Interviewer: We start with an antibody Fv and its target, the damage-inducible protein DinB from Bacteroidota.

The target: MKPFFQDIFKYHHHFNQQLADLFIAEKKRISARTIPLFSHIVNAHQIWNSRILDLTPFGVHQIHTLDNCKEIDRTNLADTLHVLADFALDTPISYKNSKGDAFVNSVQEILFHVANHSTHHKGQLISDLRQQGIEPPVTDYIFYKR

The starting design: VH: QVQLQESGPGLVKPSETLSLTCTVSGFSLSDPRAHWVRQAPGKGLEWLGVIRLRGNIKYNTPFTSRLTISVDTSKNQFSLKLSSVTAADTAVYYCAREYNRTFAHWGQGTLVTVSS VL: EIVLTQSPDFQSVTPKEKVTITCRASQSVFALLHWYQQKPDQSPKLLIKHASTLQSGIPSRFSGSGSGTDFTLTINSLEAEDAATYYCQQSFDGIVTFGQGTKLEIK

Folding the sequences together gives this model.
């Protein structure tokens, strides 16, 4: 399971970097929600890593420049690979939501949620690119593995 | 193999600063997950605080004004400083490494006595 | 702050007996409750992690149960070497607290 997660997060990192470069190159043509939505992808990943590693989280809706998103994405991958090296996948992680409500989830549940959440929102970014007439990257995981 | 060893002076005068060092092997202090715990004579275990990845620190609330935890990765050491000590700070001081939210690895402990 | 209250504080026990020690948390810690043994002049030793998982190298006569607020450490068929002080510890929310301890002595 750990090597599979390593591969999944390297896949997401690869396309986050490509999407960021495309958004920078097409900055005049991307939709108004592109930067907020891409920021949300990297924020969620950072927040969940921070809950596992007991670091200071970003805000869910915090806005970053596209260049900063690239750096955050690089750090997010490094932190997730660190989690995979140093935590058992069944380790329970406690955290609180913004209302102070308490929850517990395993490392495995959290990492799957991050990967699944990223896929969901990348689909939205791909759809937005097509609506603006911008050719999106082919993000199919199986083509990445060829 | 994870190992931890506390060191420092066994006697500290009241109002001075208690300084201890924990020397480690078998893991990297770039992510220390390193805790200090103490035990006053005949008393229970008392958690003092932790230093984690990128210097992220939590202290037990009563100690926040007096306690400093730090790490020196080049020396494989992490440290405790407790200022303005009194007789109530007399204890055996342990360092411990967190793995999977538990403490499987402890130092042997060092007694620090606060006395004039 | 999460307070852990152990019971009993002290127990005088006979070898081969079944011993139970309880730990009650002031609020739910889910399964993030761990048990340690400490012998005189020694460091604490992890026995049970995450309420019920036996630590590697610990004899099977030790077991843990519970979740939420109520937890139990059981020693099934006590041995003389089990004379020690036992602590529960919670790790919820990245803050650590210990119970006050339960001392077991051999009669």
């Amino acid at each position: 399971m750990k090597p599979f997660f390593q591969d999944i997060f390297k896949y997401h990192h690869h396309f986050n970097q490509q999407l960021a470069d495309l958004f920078i190159a097409e900055k005049k043509r991307i939709s108004a929600r592109t930067i907020p939505l891409f920021s949300h992808i990297v924020n969620a990943h950072q927040i969940w890593n921070s809950r596992i590693l007991d670091l200071t989280p970003f805000g869910v809706h915090q806005i970053h420049t596209l260049d900063n998103c690239k750096e955050i994405d690089r750090t997010n991958l490094a932190d997730t690979l660190h989690v995979l090296a140093d935590f058992a996948l069944d380790t329970p992680i406690s955290y609180k939501n913004s209302k102070g409500d308490a929850f517990v989830n395993s490392v495995q549940e959290i990492l799957f949620h991050v990967a699944n959440h990223s896929t969901h929102h990348k689909g939205q970014l791909i759809s937005d690119l097509r609506q603006q007439g911008i050719e999106p990257p082919v993000t199919d995981y199986i083509f990445y593995k060829r | 193999q994870v190992q931890l060893q506390e060191s420092g002076p066994g006697l500290v005068k009241p109002s001075e600063t208690l300084s201890l060092t924990c020397t480690v092997s078998g893991f990297s202090l770039s992510d220390p997950r390193a805790h200090w715990v103490r035990q006053a004579p005949g008393k229970g275990l008392e958690w003092l605080g932790v230093i984690r990845l990128r210097g992220n620190i939590k202290y037990n609330t009563p100690f926040t004004s007096r306690l400093t935890i730090s790490v020196d990765t080049s020396k494989n050491q992490f440290s405790l400083k407790l200022s303005s000590v009194t007789a109530a700070d007399t204890a055996v001081y342990y360092c411990a490494r967190e793995y999977n939210r538990t403490f499987a690895h402890w130092g042997q402990g060092t007694l620090v006595t606060v006395s004039s | 702050e999460i307070v852990l209250t152990q019971s009993p504080d002290f127990q005088s026990v006979t070898p081969k007996e079944k011993v139970t020690i309880t730990c009650r948390a002031s609020q739910s810690v889910f399964a993030l409750l761990h048990w340690y043994q400490q012998k005189p002049d020694q460091s604490p030793k992890l026995l049970i992690k995450h309420a019920s998982t036996l630590q590697s190298g610990i004899p099977s006569r030790f077991s843990g149960s519970g979740s939420g607020t109520d937890f139990t450490l059981t020693i099934n068929s006590l041995e003389a070497e089990d004379a020690a002080t036992y602590y529960c510890q919670q790790s919820f929310d990245g803050i650590v607290t210990f119970g006050q301890g339960t001392k077991l002595e051999i009669k």

How does it sit?

Designer: It has no reliable placement on DinB. Every structure and outcome here is a computed prediction, with nothing measured in a lab. Residues are numbered sequentially along each chain, not by an antibody scheme.

Interviewer: The first round is heavy-chain Arg54Lys, in CDR-H2. Does it hurt or help binding?

Designer: The arginine has no contacts I can trust, and the edit is predicted to hurt. Lysine keeps the charge, but the placement stays uncertain, so there is no structural explanation.

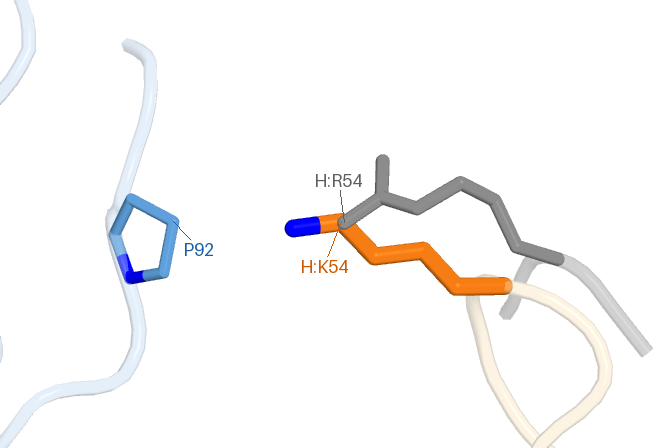
Heavy-chain Arg54Lys near target Pro92, with the old binder laid onto the new pose, the old side chain gray, the new one orange and the target blue. These views use one predicted model apiece and draw its polar contacts as dashes; the discussion ignores those that don't recur across predictions.

Interviewer: After heavy-chain Lys58Asn, in the same loop, does the antibody bind more or less avidly?

Designer: Less avidly, the prediction suggests. Neither version settles on the target, so I can't name a partner for either residue.

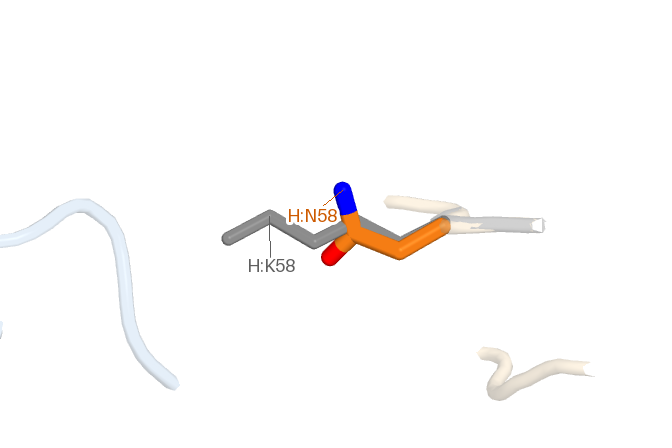
Heavy-chain Lys58Asn, with the old binder laid onto the new pose and no target residue close enough to draw.

Interviewer: Light-chain Leu32Tyr, in CDR-L1: good idea or bad idea for binding?

Designer: Bad idea; predicted binding drops. Tyrosine is larger and more polar, but without dependable contacts before or after, I can't say whether that matters.

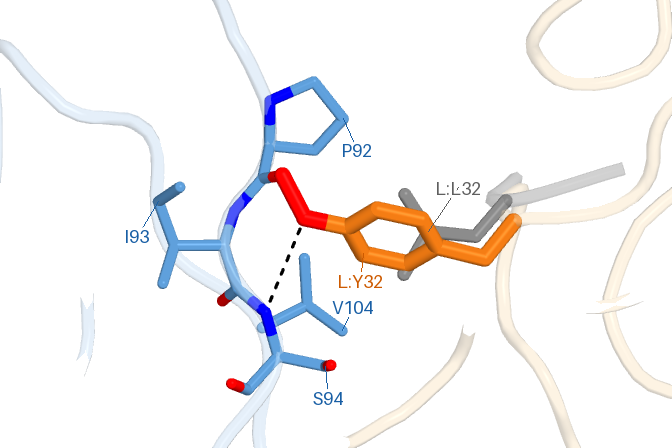
Light-chain Leu32Tyr with target Pro92, Ile93, Ser94 and Val104.

Interviewer: Is the effect of heavy-chain Lys58Phe on affinity positive, negative or null?

Designer: Negative, as modelled. An aromatic ring and a small amide both fall short of lysine here, though the unresolved placement hides why.

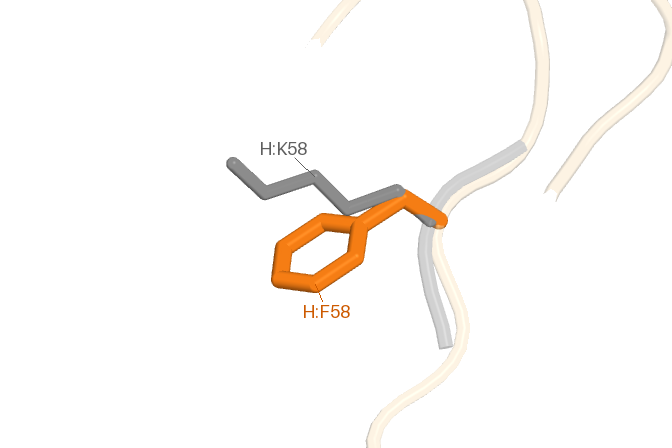
Heavy-chain Lys58Phe, with the old binder superimposed on the new pose and no target residue within drawing range.

Interviewer: How does light-chain Phe30Trp, in CDR-L1, affect the thermodynamic favourability of binding?

Designer: It is predicted to go down. Neither ring has an identifiable partner, and the starting sequence remains the best design so far.

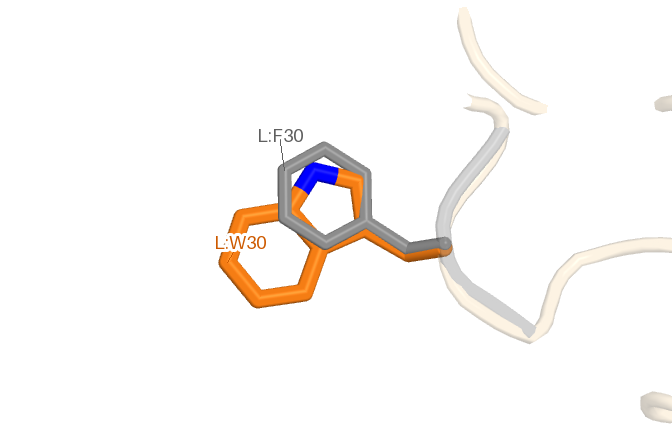
Light-chain Phe30Trp, with the old binder laid onto the new pose and no target residue near enough to show.

Interviewer: Rate heavy-chain Arg101Lys, in CDR-H3, as positive, negative or null for affinity.

Designer: The arginine's contacts are unknown. The predicted effect is positive, and large. The antibody now takes a definite position, with the lysine forming a salt bridge to target Asp54 and a hydrogen bond to the backbone of target Ile52. Both residues are positive, so perhaps the compact ammonium tip fits where arginine's broad guanidinium cannot. This edit is carried forward.

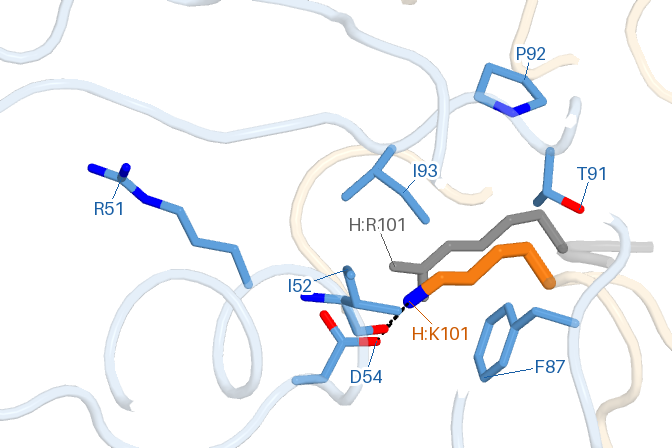
Heavy-chain Arg101Lys among target residues including Arg51, Ile52, Asp54 and Phe87.

Interviewer: Say whether light-chain Ala31Ile, in CDR-L1, hurts or helps.

Designer: The alanine makes no consistent contact with DinB. The edit helps predicted binding and joins the best design so far. Isoleucine reaches target Pro92, and that nonpolar contact probably outweighs the loss of packing between heavy-chain Arg33 and target Asp86.

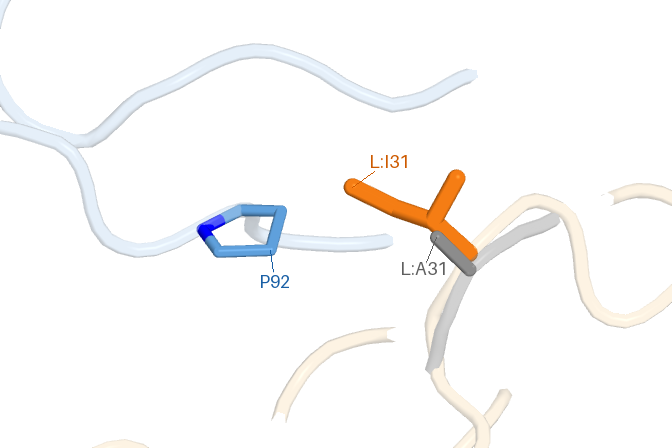
Light-chain Ala31Ile beside target Pro92.

Interviewer: After heavy-chain Arg54Tyr, is binding more or less avid?

Designer: In the best design so far, that arginine forms a salt bridge with target Asp79. Binding is expected to be less avid. Tyrosine lies against target Leu55 and Asp79 and hydrogen-bonds to the latter, but these neutral contacts apparently don't replace the charge pair.

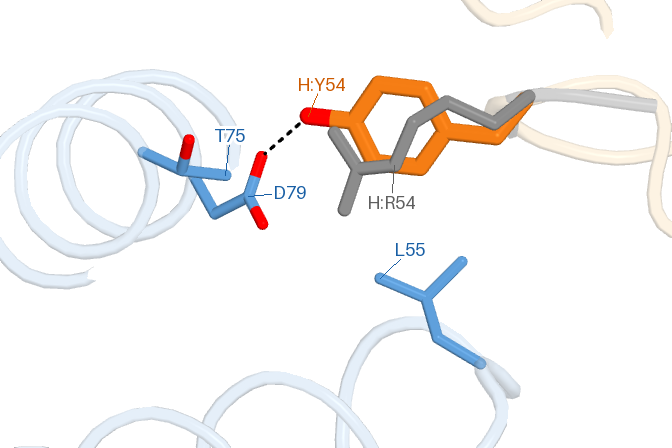
Heavy-chain Arg54Tyr with target Leu55, Thr75 and Asp79.

Interviewer: What about heavy-chain Asp31Gly, in CDR-H1: good idea or bad?

Designer: The aspartate rests against target His82 and hydrogen-bonds to it. Bad idea; computed binding drops. Glycine makes a backbone hydrogen bond to that histidine, but the packing is gone. Light-chain Asp93 also loses its backbone hydrogen bond to target Ser94 and its salt bridge with target Lys96, so the cost may be spread across the interface.

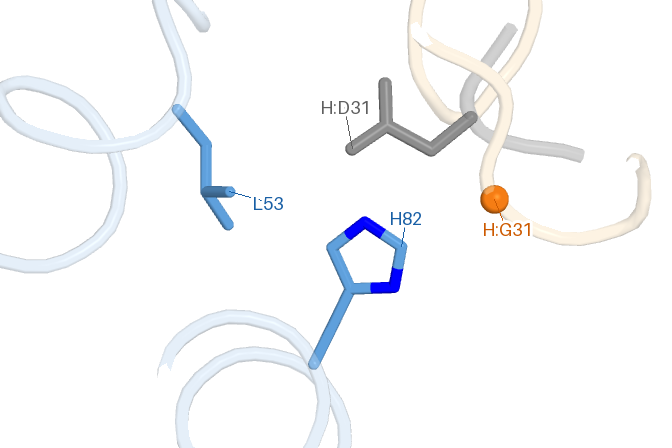
Heavy-chain Asp31Gly with target Leu53 and His82.

Interviewer: Is heavy-chain Asn100Thr, in CDR-H3, positive, negative or null for affinity?

Designer: The asparagine sits against target Thr91, hydrogen-bonding to it and to the backbone of target Ala88. The prediction is strongly negative. The antibody no longer has a trustworthy placement. Threonine is shorter and branched, and its hydroxyl probably can't span the partners that the amide links.

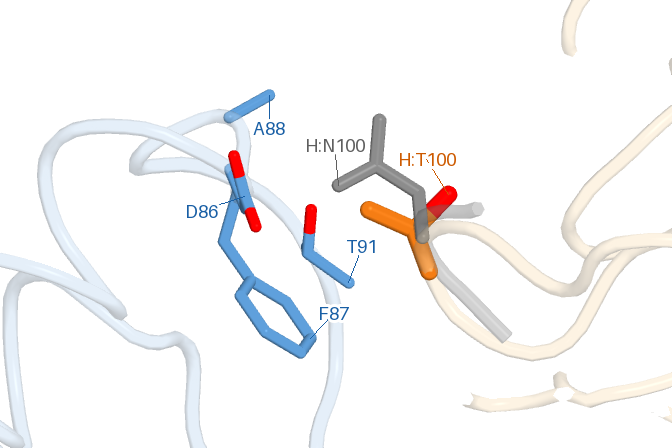
Heavy-chain Asn100Thr, with the variant laid onto the earlier design's pose, near target Asp86, Phe87, Ala88 and Thr91.

Interviewer: What happens to the favourability of binding with heavy-chain Arg52Pro, in CDR-H2?

Designer: That arginine lies along target Asp54 and forms a salt bridge with it. Modelled favourability goes down sharply. Proline only grazes the aspartate, and a new contact between heavy-chain Arg54 and target Leu55 doesn't compensate. The missing charge pair is the likely cause, though proline may also constrain the loop.

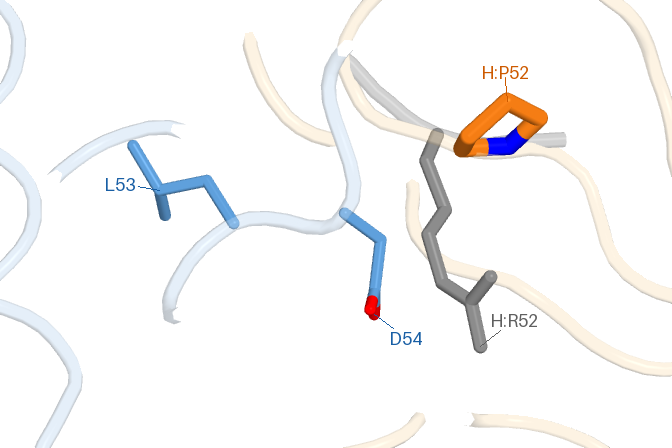
Heavy-chain Arg52Pro with target Leu53 and Asp54.

Interviewer: How would you rate heavy-chain Arg97Tyr, in CDR-H3, for affinity?

Designer: The arginine just brushes target Asp86. Negative, most likely, going by the prediction. Tyrosine finds no lasting partner. Heavy-chain Arg33 regains its packing against target Asp86, but heavy-chain Asp31 loses its hydrogen bond to target His82. The original arginine may therefore matter indirectly, by positioning nearby residues.

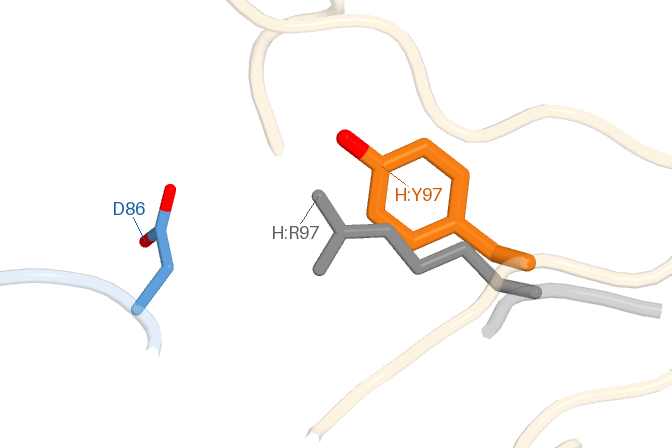
Heavy-chain Arg97Tyr near target Asp86.

Interviewer: Does heavy-chain Arg54Glu hurt or help?

Designer: This is again the arginine paired with target Asp79. The edit is predicted to hurt badly. Glutamate contacts target Leu55, but the salt bridge disappears. Other contacts form: heavy-chain Leu53 meets target Leu53, heavy-chain Asn56 hydrogen-bonds to the backbone of target Asp54, and light-chain His50 meets target Thr91. They don't rescue it. Putting a negative charge near an aspartate plausibly explains why glutamate fares worse than neutral tyrosine.

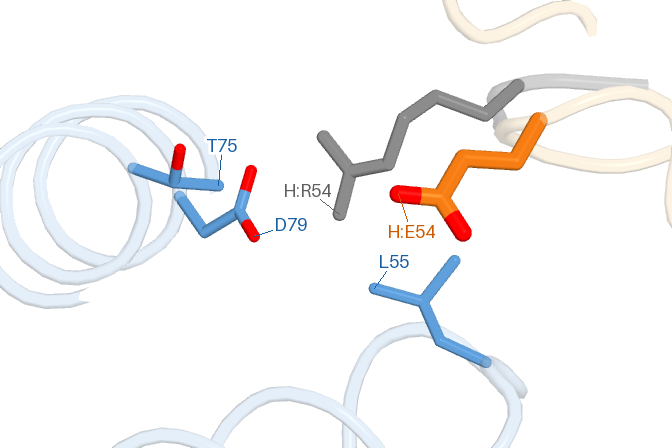
Heavy-chain Arg54Glu with target Leu55, Thr75 and Asp79.

Interviewer: With heavy-chain Arg33Leu, in CDR-H1, does it bind more or less avidly?

Designer: The arginine has only glancing contact with target Leu53 and Phe87. Less avidly, as computed. Leucine skims target His82. Heavy-chain Lys58 gains a salt bridge to target Asp54, and heavy-chain Glu98 no longer sits close to that like charge. However, heavy-chain Lys101 loses its own bridge to that aspartate, and light-chain Phe30 comes away from target Phe103. Those losses seem to dominate.

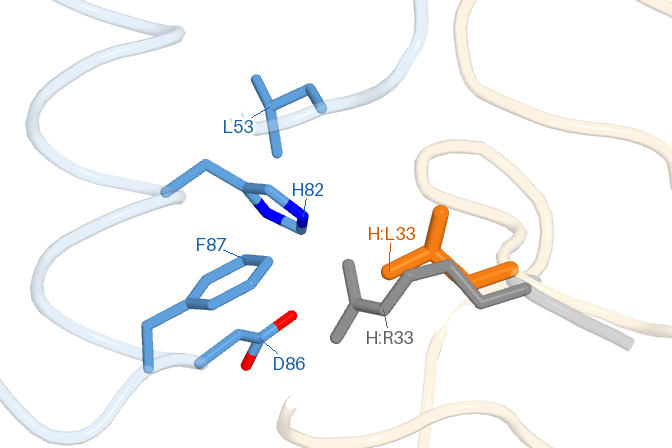
Heavy-chain Arg33Leu with target Leu53, His82, Asp86 and Phe87.

Interviewer: Light-chain Ser91Arg, in CDR-L3: good idea or bad idea?

Designer: The serine lightly touches target Ser94. Neither, really; predicted binding holds about steady. Arginine forms a salt bridge with target Asp54, heavy-chain Arg33 settles against target Asp86, and light-chain Phe92 gains a backbone hydrogen bond to target Ser94. Meanwhile, light-chain Asp93 loses its links to target Ser94 and Lys96, and light-chain Phe30 leaves target Phe103. The trade appears to cancel out, and the edit isn't kept.

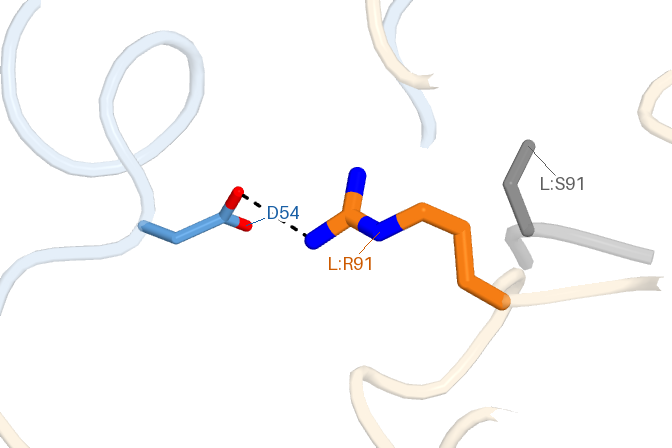
Light-chain Ser91Arg beside target Asp54.

Interviewer: Is the effect of heavy-chain Tyr99Glu, in CDR-H3, positive, negative or null?

Designer: The tyrosine leans on target Asp86. The effect on predicted affinity is positive, and the edit is kept. Glutamate itself makes no stable target contact, but heavy-chain Arg33 now fits against target Asp86 and Phe87. Removing the ring may make room for that arginine, or the new charge may help orient it.

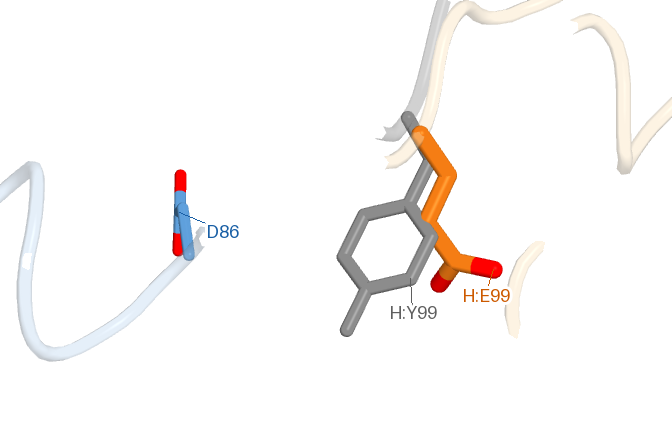
Heavy-chain Tyr99Glu near target Asp86.

Interviewer: Which design is best overall?

Designer: The one combining heavy-chain Arg101Lys and Tyr99Glu with light-chain Ala31Ile. It is predicted to bind far better than the start, with a confidently modelled interface.

Its sequence: VH: QVQLQESGPGLVKPSETLSLTCTVSGFSLSDPRAHWVRQAPGKGLEWLGVIRLRGNIKYNTPFTSRLTISVDTSKNQFSLKLSSVTAADTAVYYCAREENKTFAHWGQGTLVTVSS VL: EIVLTQSPDFQSVTPKEKVTITCRASQSVFILLHWYQQKPDQSPKLLIKHASTLQSGIPSRFSGSGSGTDFTLTINSLEAEDAATYYCQQSFDGIVTFGQGTKLEIK

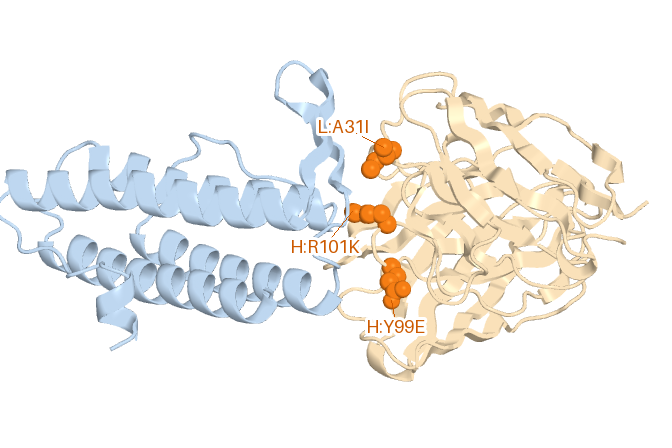
The whole final complex, with the target pale blue, the binder pale orange and side chains that differ from the start as orange spheres.

Interviewer: So what does this target want from a binder?

Designer: The predictions favour positive side chains facing its aspartates. Heavy-chain Lys101 and Arg52 share target Asp54, heavy-chain Arg54 pairs with target Asp79, and heavy-chain Arg33 pairs with target Asp86. Shape seems to count too: in the starting design, lysine beats arginine at heavy-chain position 101 but loses to it at 54.

They also favour specific hydrogen bonds, above all from the amide of heavy-chain Asn100 to target Ala88 and Thr91, and from heavy-chain Asp31 to target His82.

The light chain supplies mostly nonpolar packing along the target's strands. Light-chain Ile31, Leu32 and His50 gather around target Pro92, while light-chain Phe30 covers target Ala102, Phe103 and Val104. Light-chain Phe92 meets target Ser94 and Ala102, and light-chain Asp93 pairs with target Lys96, though neither is tested by an edit.

The predictions argue against removing or reversing the paired positive charges, replacing heavy-chain Asn100 with threonine, or assuming that a residue with little contact, such as heavy-chain Arg97, is free to change. They favour judging each edit across the whole interface, since a new salt bridge can bring no net gain, while giving up a contact may let a neighbour fit better.